Client: The target is ribosome maturation factor RimP from Treponema.

Target sequence: MEFIQKKDIPYFSECEPLVEGLGFKLVDLNVLHKKDVWQVKAVIKSEKGVGIKDCTSVHRTLQPRIEALIGSQDVTMEVSSPGINRLVKRAVEFYAFVGEEAQIWDNSITDWRHGIIKEVNSEGLVLNSDNQDIQIPYQDIKKARCNL

Starting minibinder: QEEEREPREIEVDEEELEFLQEKLPKPDYYLRITISDGNFTLTASSDVVEELEEYRRERRERERR

A model of the two together, with the target as the first chain:
């Protein structure tokens, strides 16, 4: 799992308000420049789930903003839902799953923890497991599953 | 299981996207829209593509009249 800070993700702070204005959470935004084209991948979520129409609405809103921010119209954009039982790819994703169930492989105990994410910050997360709040630093998180 | 998550690419129009939105199970599925020269390409599971292909077949039947 990659430990990238939310503030260090290109264009995340610019795109997040637009996604939230449409009623969704921006889970992650990945911007890469490959093969003479910009590849942009946005993951969005909502409490009631994400369908094709939701993805197309976000795509229509983000495309022109991203083109303006990058200064190029050669942008391939992908908008998707997180997926059920998502294997978390980047730590920034946890911010979108606060208040939801997660499974965390915690290296400090060499085992899975199951609970509700109560808080996420730059150093780790707080998991409520069996009515007990457990602070798990990112360095102890080997893997995690969300959107259970 | 091995077929539900296999992505396929297919060119689509806006009417077809609207159809898929009404037919698909609400939860999480993978959607990519690629815009190049005014064309839309959908990346979706095989069962989503099959739903679209059935829709296209039914639409052709209606339009023959």
């Amino acid at each position: 799992m990659e430990f990238i800070q939310k503030k260090d993700i290109p264009y995340f702070s610019e795109c997040e308000p637009l996604v939230e204005g449409l009623g969704f959470k921006l889970v992650d935004l990945n911007v890469l420049h490959k093969k003479d084209v910009w590849q942009v991948k946005a993951v969005i979520k909502s409490e009631k789930g994400v369908g094709i129409k939701d993805c197309t609405s976000v795509h229509r809103t983000l495309q022109p903003r991203i083109e303006a921010l990058i200064g190029s119209q050669d942008v391939t954009m992908e908008v998707s839902s997180p997926g059920i039982n998502r294997l978390v790819k980047r730590a920034v994703e946890f911010y979108a799953f606060v208040g939801e169930e997660a499974q965390i492989w915690d290296n400090s105990i060499t085992d899975w923890r199951h609970g509700i994410i109560k808080e996420v910050n730059s150093e780790g997360l707080v998991l409520n497991s069996d009515n007990q709040d457990i602070q798990i630093p990112y360095q102890d998180i080997k893997k995690a599953r969300c959107n259970l | 299981q091995e077929e539900e998550r296999e992505p396929r690419e297919i060119e689509v129009d806006e009417e077809e996207l609207e159809f898929l939105q009404e037919k698909l199970p609400k939860p999480d599925y993978y959607l990519r829209i690629t815009i190049s020269d005014g064309n839309f390409t959908l990346t979706a599971s095989s069962d989503v593509v099959e739903e679209l292909e059935e829709y296209r077949r039914e639409r052709r039947e209606r339009e023959r009249r």

Consultant: All structures and binding effects here are computed predictions that only experiments could confirm.

Client: The first trial changes binder Gln21 in helix 1 and Phe40 in strand 3. Against our template, the starting design, is Q21F/F40W predicted to be better, worse or tied?

Consultant: Worse. Neither design has a reliable placement on RimP, so contacts cannot explain why the larger aromatics fare poorly.

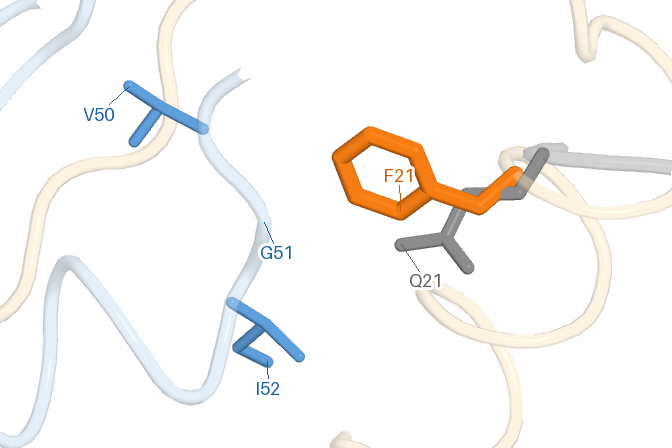
Q21F near target Val50, Gly51 and Ile52, with the old binder overlaid on the new pose; the old side chain is gray, the new orange and the target blue. In every panel, a dashed line is a polar contact in that particular model; the text goes by what most predictions agree on, which may be fewer bonds.

Client: Does L17R/I33K, at binder Leu17 in helix 1 and Ile33 in strand 2, strengthen or weaken the modelled complex?

Consultant: It weakens it. Contacts remain uncertain, but exchanging two hydrophobic side chains for positive charges may disturb the binder's own packing.

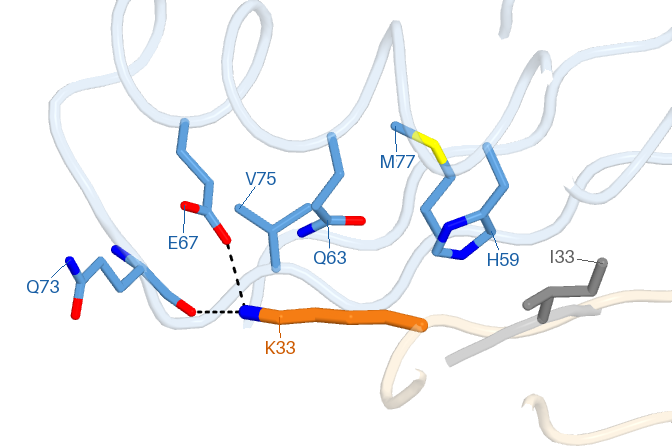
I33K near target His59, Val75 and Met77, with the old binder overlaid on the new pose.

Client: P27L/Y30F replaces binder loop residues Pro27 and Tyr30. Is the predicted effect on affinity enhancing, neutral or detrimental?

Consultant: Neutral, so the template stays. Removing the proline ring and tyrosine hydroxyl still leaves no dependable interface to interpret.

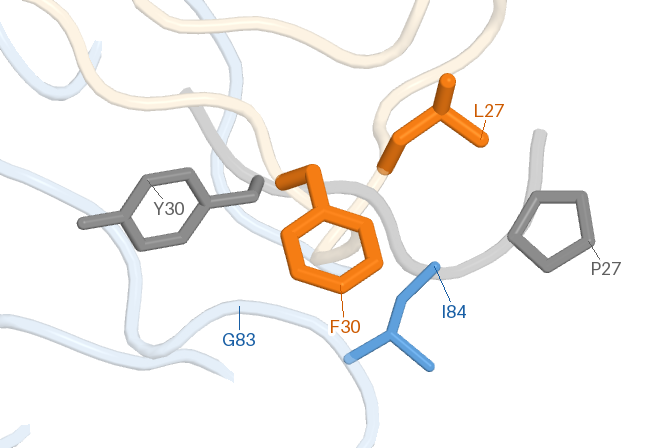
P27L/Y30F near target Gly83 and Ile84, with the old binder overlaid on the new pose.

Client: I10V/L31V shortens binder Ile10 in strand 1 and Leu31 in the loop, neither with known partners. Would you expect a stronger or weaker binder?

Consultant: Stronger, and this becomes the template. Binder Val31 sits against target Gly51 and Ile52, and its backbone hydrogen-bonds with target Ser81, while binder Val10 has no consistent partner. Valine favors an extended backbone, which may help position 31 align with the target, though neither replacement is tested alone.

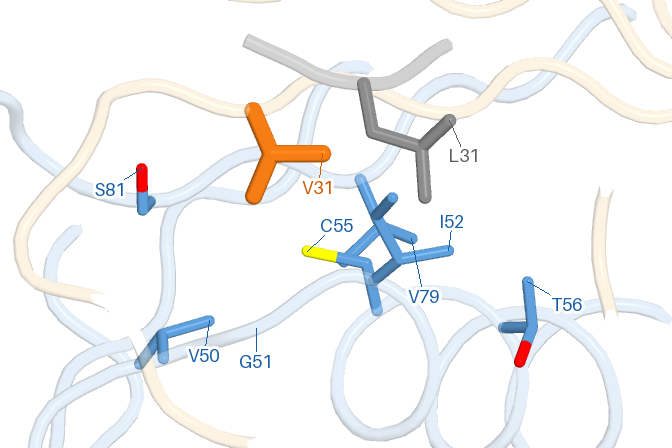
L31V with target Gly51, Ile52, Cys55 and Ser81.

Client: Binder Gln21 now rests against target Ile52 and Lys53, and binder Val31 holds target Gly51, Ile52 and Ser81. If the template acquires Q21W/V31N, which way does predicted binding move?

Consultant: Sharply downward, with no clear docking left. Polar asparagine probably suits target Ile52 less than valine does, and tryptophan may crowd the same patch.

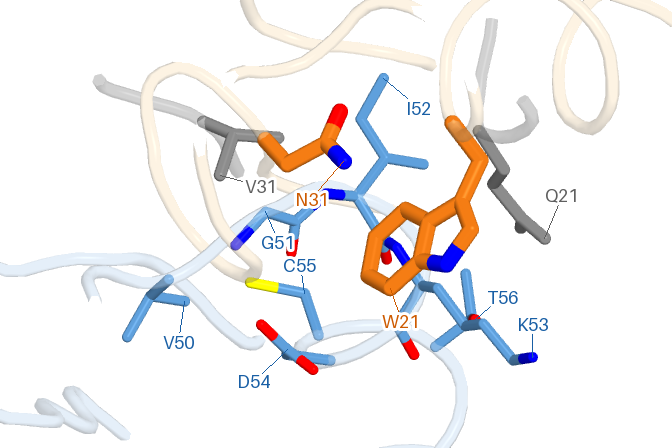
Q21W/V31N overlaid on the earlier pose, near target Gly51, Ile52 and Lys53.

Client: Binder Tyr30 lies against target Ser80 and Ser81, while binder Phe40 grazes target Arg60. How would you tag Y30H/F40W: better, worse or tie?

Consultant: Far worse in the prediction, and the placement becomes uncertain. Histidine's smaller, more polar ring may cover the serines poorly, although the bulkier tryptophan could also be responsible.

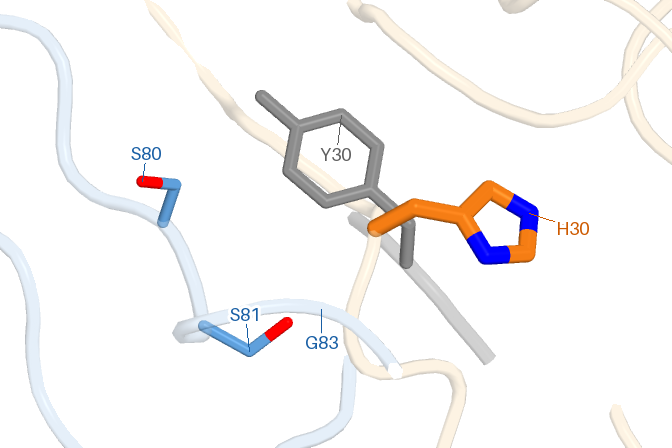
Y30H with target Ser80, Ser81 and Gly83.

Client: Y30Q/V31Q changes both binder loop residues that meet target Ser81. Does it strengthen or weaken the complex?

Consultant: It is predicted to weaken it greatly, leaving no trustworthy contacts. Flexible, polar glutamines probably reproduce neither tyrosine's flat surface nor valine's compact fit beside target Ile52.

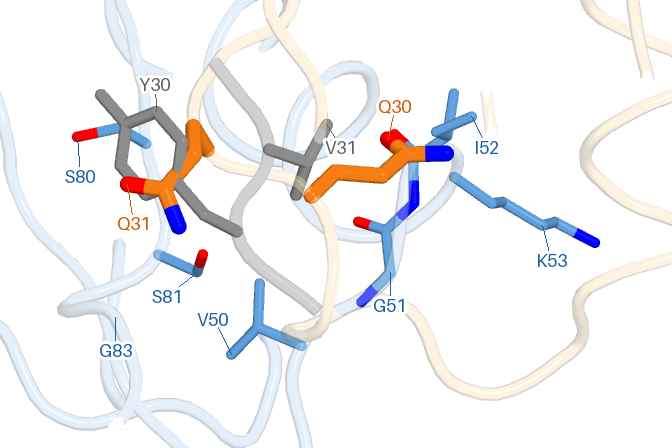
Y30Q/V31Q overlaid on the earlier pose, near target Gly51, Ile52, Ser80 and Ser81.

Client: Binder Ile35, in strand 2, touches target His59 and hydrogen-bonds to it through the backbone. How would you classify Y30N/I35L, which also replaces the ring beside target Ser80 and Ser81?

Consultant: Strongly detrimental to computed affinity, with no settled binding mode. Asparagine gives up the aromatic surface, and leucine's different branching might shift the strand. Their effects cannot be separated here.

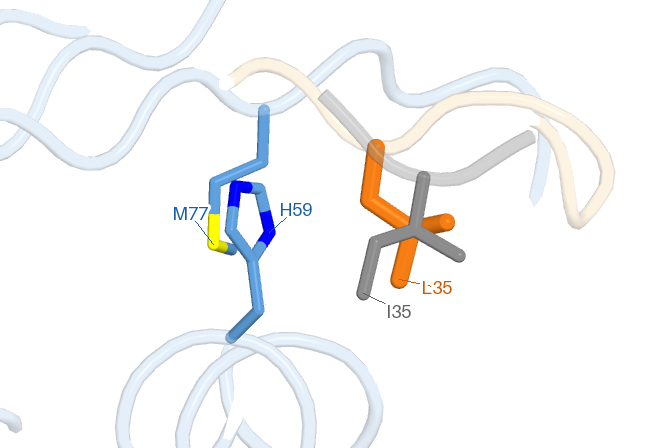
I35L with target His59 and Met77.

Client: Binder Glu14 in helix 1 just reaches target Arg60, and binder Leu42 in strand 3 contacts target Ile52. Would E14V/L42F give a stronger or weaker binder?

Consultant: Much weaker, by prediction, and it cannot be placed reliably. Phenylalanine may overfill the space around target Ile52, while valine removes a charge complementary to the arginine and suits helices less well.

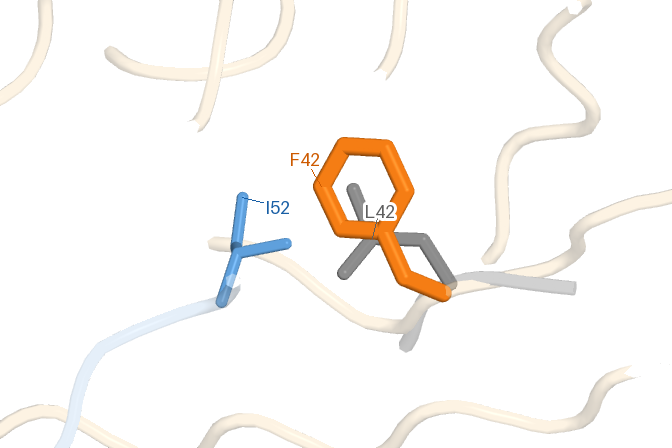
L42F with target Ile52.

Client: Binder Leu20 in helix 1 also meets target Ile52. Binder Ile33 lies on target Cys55 and Thr56 and pairs backbones with target Val79. Where would binding go with L20Y/I33D?

Consultant: Steeply downward, the prediction says, with no defined interface. Aspartate is a poor strand former and costly to bury, so it may disrupt the pairing. Tyrosine's bulk could add to the problem.

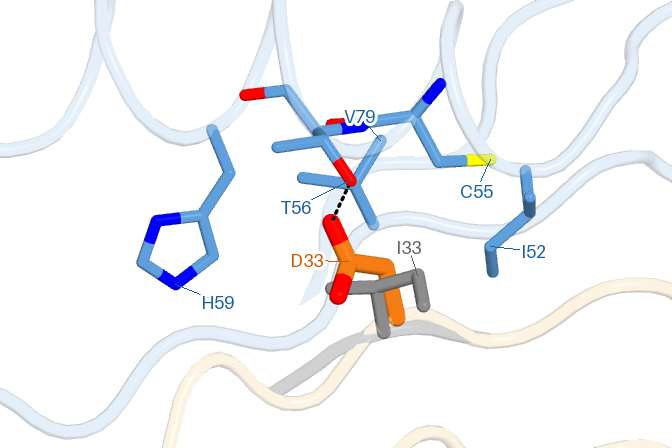
I33D with target Cys55, Thr56 and Val79.

Client: Binder Pro27 brushes target Val50 and Gly51. Binder Arg32, in strand 2, contacts target Ser80 and forms a salt bridge with target Glu78. Is P27F/R32T better, worse or a tie?

Consultant: Predicted to be far worse, with the new contacts unresolved. Threonine lacks the reach and charge for that salt bridge, and losing proline may loosen the loop.

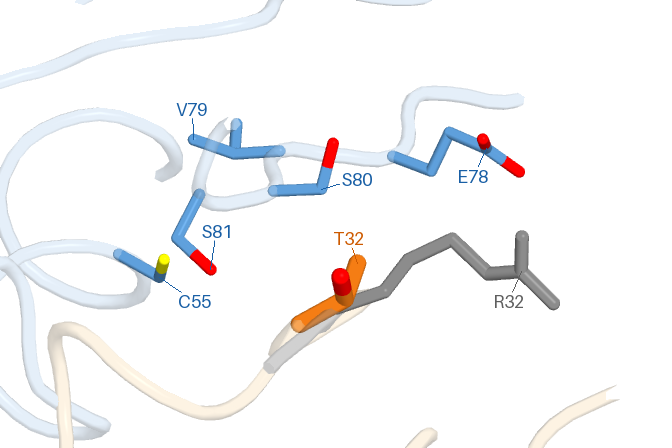
R32T overlaid on the earlier pose, near target Glu78, Val79 and Ser80.

Client: Binder Tyr29 in the loop leans on target Ile52, and binder Thr34 in strand 2 skims target His59, Thr76, Met77 and Glu78. Does Y29M/T34N strengthen or weaken the complex?

Consultant: It weakens the modelled complex severely, and no convincing arrangement emerges. Trading a rigid ring and a strand-favoring threonine for more flexible residues may leave this segment less well shaped for binding.

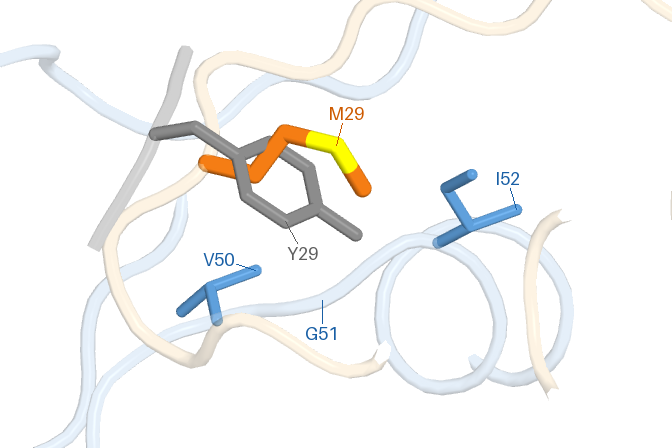
Y29M with target Val50, Gly51 and Ile52.

Client: Binder Leu17 presses on target Ile52, whereas binder Asp28 in the loop has no regular partner. Is L17D/D28V enhancing, neutral or detrimental?

Consultant: Highly detrimental to predicted affinity, and the docking is uncertain. A carboxylate beside hydrophobic target Ile52 is a plausible cause, though the loop replacement may matter too.

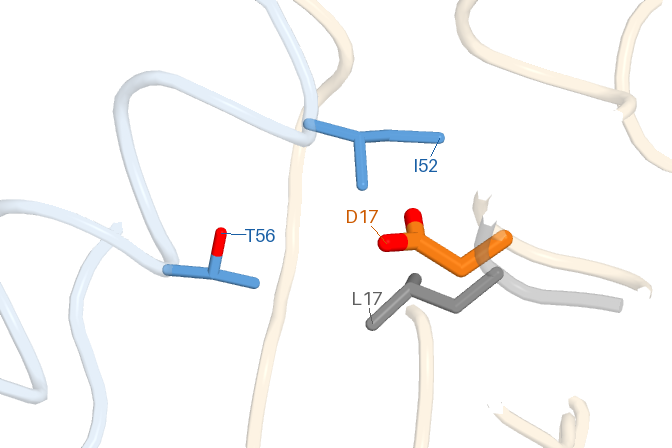
L17D overlaid on the earlier pose, near target Ile52 and Thr56.

Client: Binder Leu20 and Gln21 both touch target Ile52, and the glutamine also reaches target Lys53. With L20N/Q21F, would you expect stronger or weaker binding?

Consultant: Weaker, without a dependable set of contacts. Asparagine removes hydrophobic surface from the helix, and a phenylalanine next door apparently does not compensate.

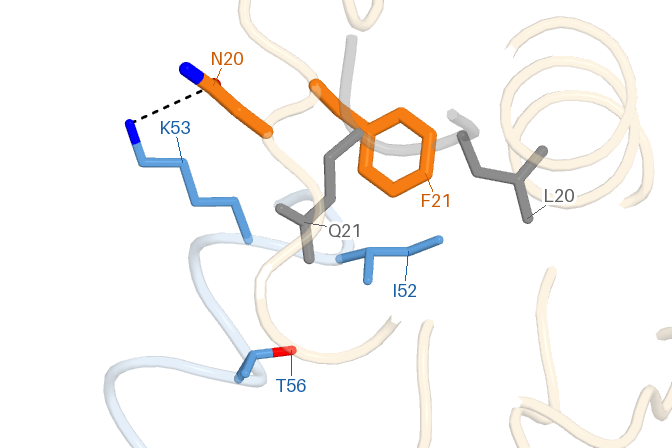
L20N/Q21F with target Ile52, Lys53 and Thr56.

Client: Binder Glu22, in the loop after helix 1, and Ser45, in strand 3, make no sustained contact with RimP. If the template acquires E22D/S45P, where does binding move?

Consultant: Far upward in the prediction, making this the new template. Neither new residue engages the target consistently. Elsewhere, binder Gln21 gains a hydrogen bond to the backbone of target Lys53, binder Tyr30 reaches target Gly83, and binder Ile33 loses its packing with target Thr56. Proline's rigidity or aspartate's shorter reach may adjust how the fold presents its binding face, but the contacts do not establish the cause.

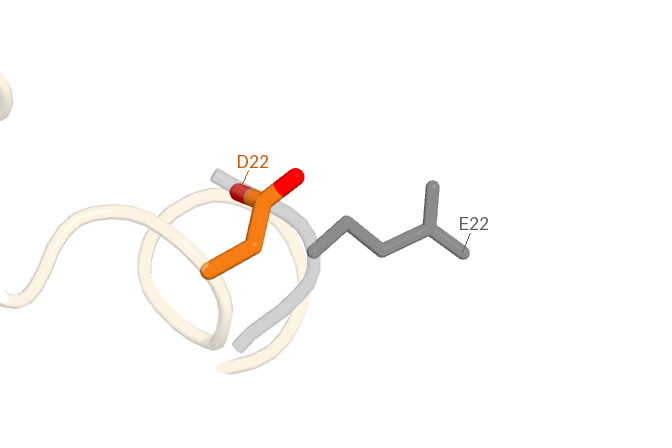
E22D, with no target residue near enough to be drawn.

Client: Binder Lys26 in the loop has no stable partner, while binder Tyr30 now covers target Ser80, Ser81 and Gly83. Better, worse or tie for K26Y/Y30H?

Consultant: Far worse, as computed, with no secure placement. Histidine may again be too small or polar for that surface, although the added tyrosine could also distort the loop.

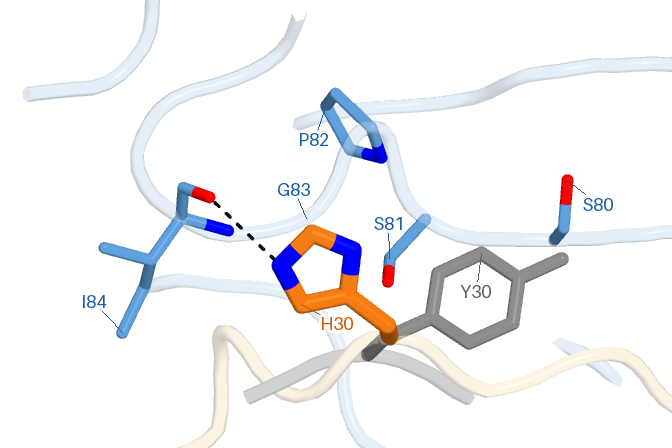
Y30H with target Ser80, Ser81, Pro82, Gly83 and Ile84.

Client: In this template, binder Tyr29 lies against target Ile84, and binder Phe40 lightly touches target Thr56 and Arg60. Does Y29L/F40Y strengthen or weaken the complex?

Consultant: It is expected to weaken it greatly, and the interface becomes unclear. Leucine is still hydrophobic, so ring shape may matter at position 29, or the added hydroxyl at position 40 may be poorly accommodated.

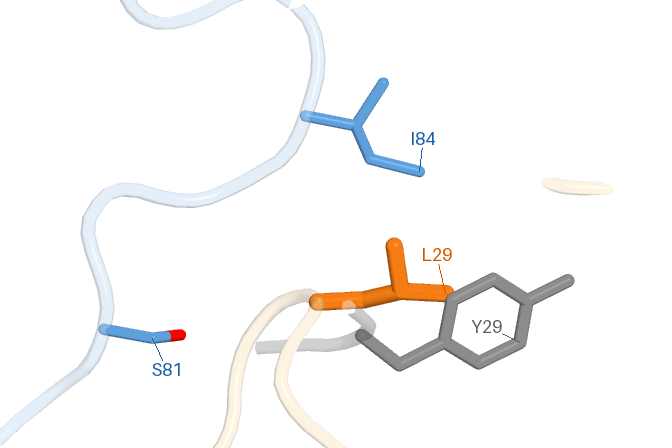
Y29L with target Ser81 and Ile84.

Client: Q21F/Y30H replaces the binder glutamine bonded to target Lys53 and the tyrosine over target Ser80, Ser81 and Gly83. How do you classify it?

Consultant: Strongly detrimental to modelled affinity, with no reliable docking. Phenylalanine cannot make glutamine's side-chain hydrogen bond. Every variant containing Y30H fares badly, which casts suspicion on histidine, but it always comes with another replacement.

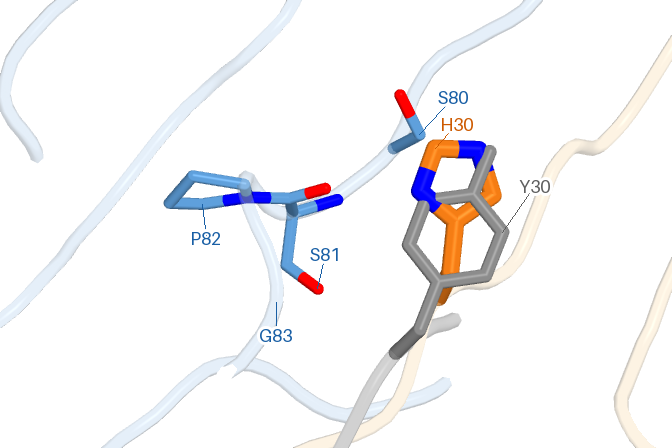
Y30H with target Ser80, Ser81, Pro82 and Gly83.

Client: Binder Leu17 contacts target Ile52, and binder Arg32 lies along target Glu78 and Ser80. Would L17S/R32A make a stronger or weaker binder?

Consultant: Much weaker, by prediction. Binder Ala32 still meets both partners, but binder Ser17 only grazes target Ile52. Binder Tyr30 and Val31 lose packing with target Ser81 and Cys55 respectively, while binder Ile35 and Phe40 settle against target Thr56. The interface seems to shift, perhaps through losing hydrophobic cover over target Ile52, positive charge near target Glu78, or both.

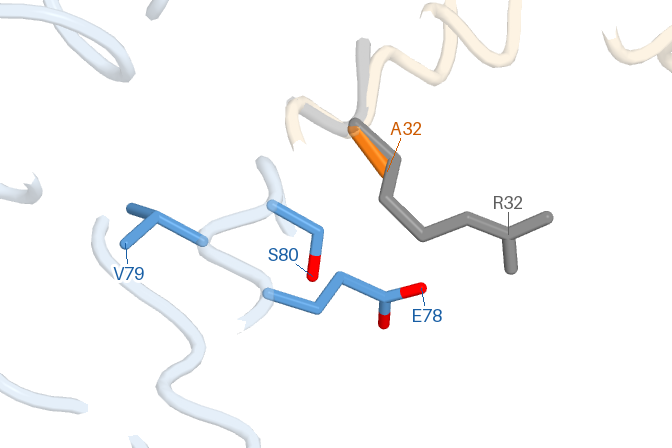
R32A with target Glu78, Val79 and Ser80.

Client: Which design comes out best overall?

Consultant: The one carrying I10V/E22D/L31V/S45P, which has a confidently modelled interface and is predicted to bind far better than the start.

Final sequence: QEEEREPREVEVDEEELEFLQDKLPKPDYYVRITISDGNFTLTAPSDVVEELEEYRRERRERERR

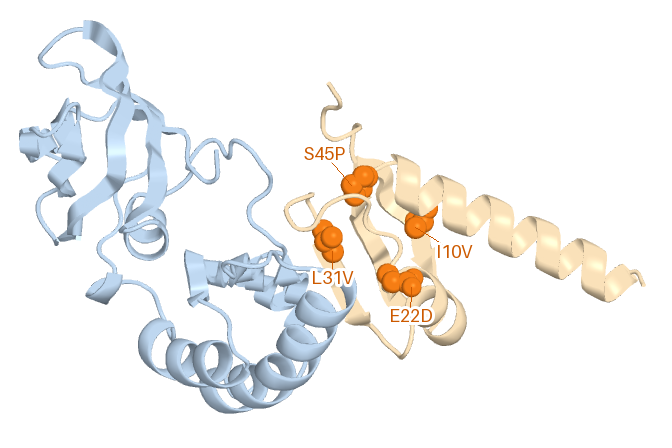
The final complex, with RimP pale blue, the binder pale orange and the side chains that differ from the start as orange spheres.

Client: What does this target want from a binder?

Consultant: The predictions favor an extended segment held by backbone hydrogen bonds, from binder Val31, Ile33 and Ile35 to target Ser81, Val79 and His59 respectively. Beta-branched hydrophobic residues seem to suit these positions, supporting that shape while touching target Ile52, Cys55 and His59. Target Ile52 is the hydrophobic focus, surrounded by binder Leu17, Val31, Leu42 and Gln21, whose amide also bonds to the backbone of target Lys53.

In the binder loop, they favor aromatic rings, with Tyr29 joining Asp28 against target Ile84, and binder Tyr30 spanning target Ser80, Ser81 and Gly83. Binder Pro27 adds a backbone hydrogen bond with target Val50. Charges are complementary too: binder Glu14 forms a salt bridge with target Arg60, and binder Arg32 sits beside target Glu78.

The predictions disfavor variants that put polar or charged residues at the hydrophobic positions, add bulky rings around target Ile52, or give up the loop's tyrosine rings or binder Arg32. Because replacements come in pairs, these preferences remain inferences. Positions outside the interface also deserve attention, since the largest predicted gain comes from a pair with no lasting target contact.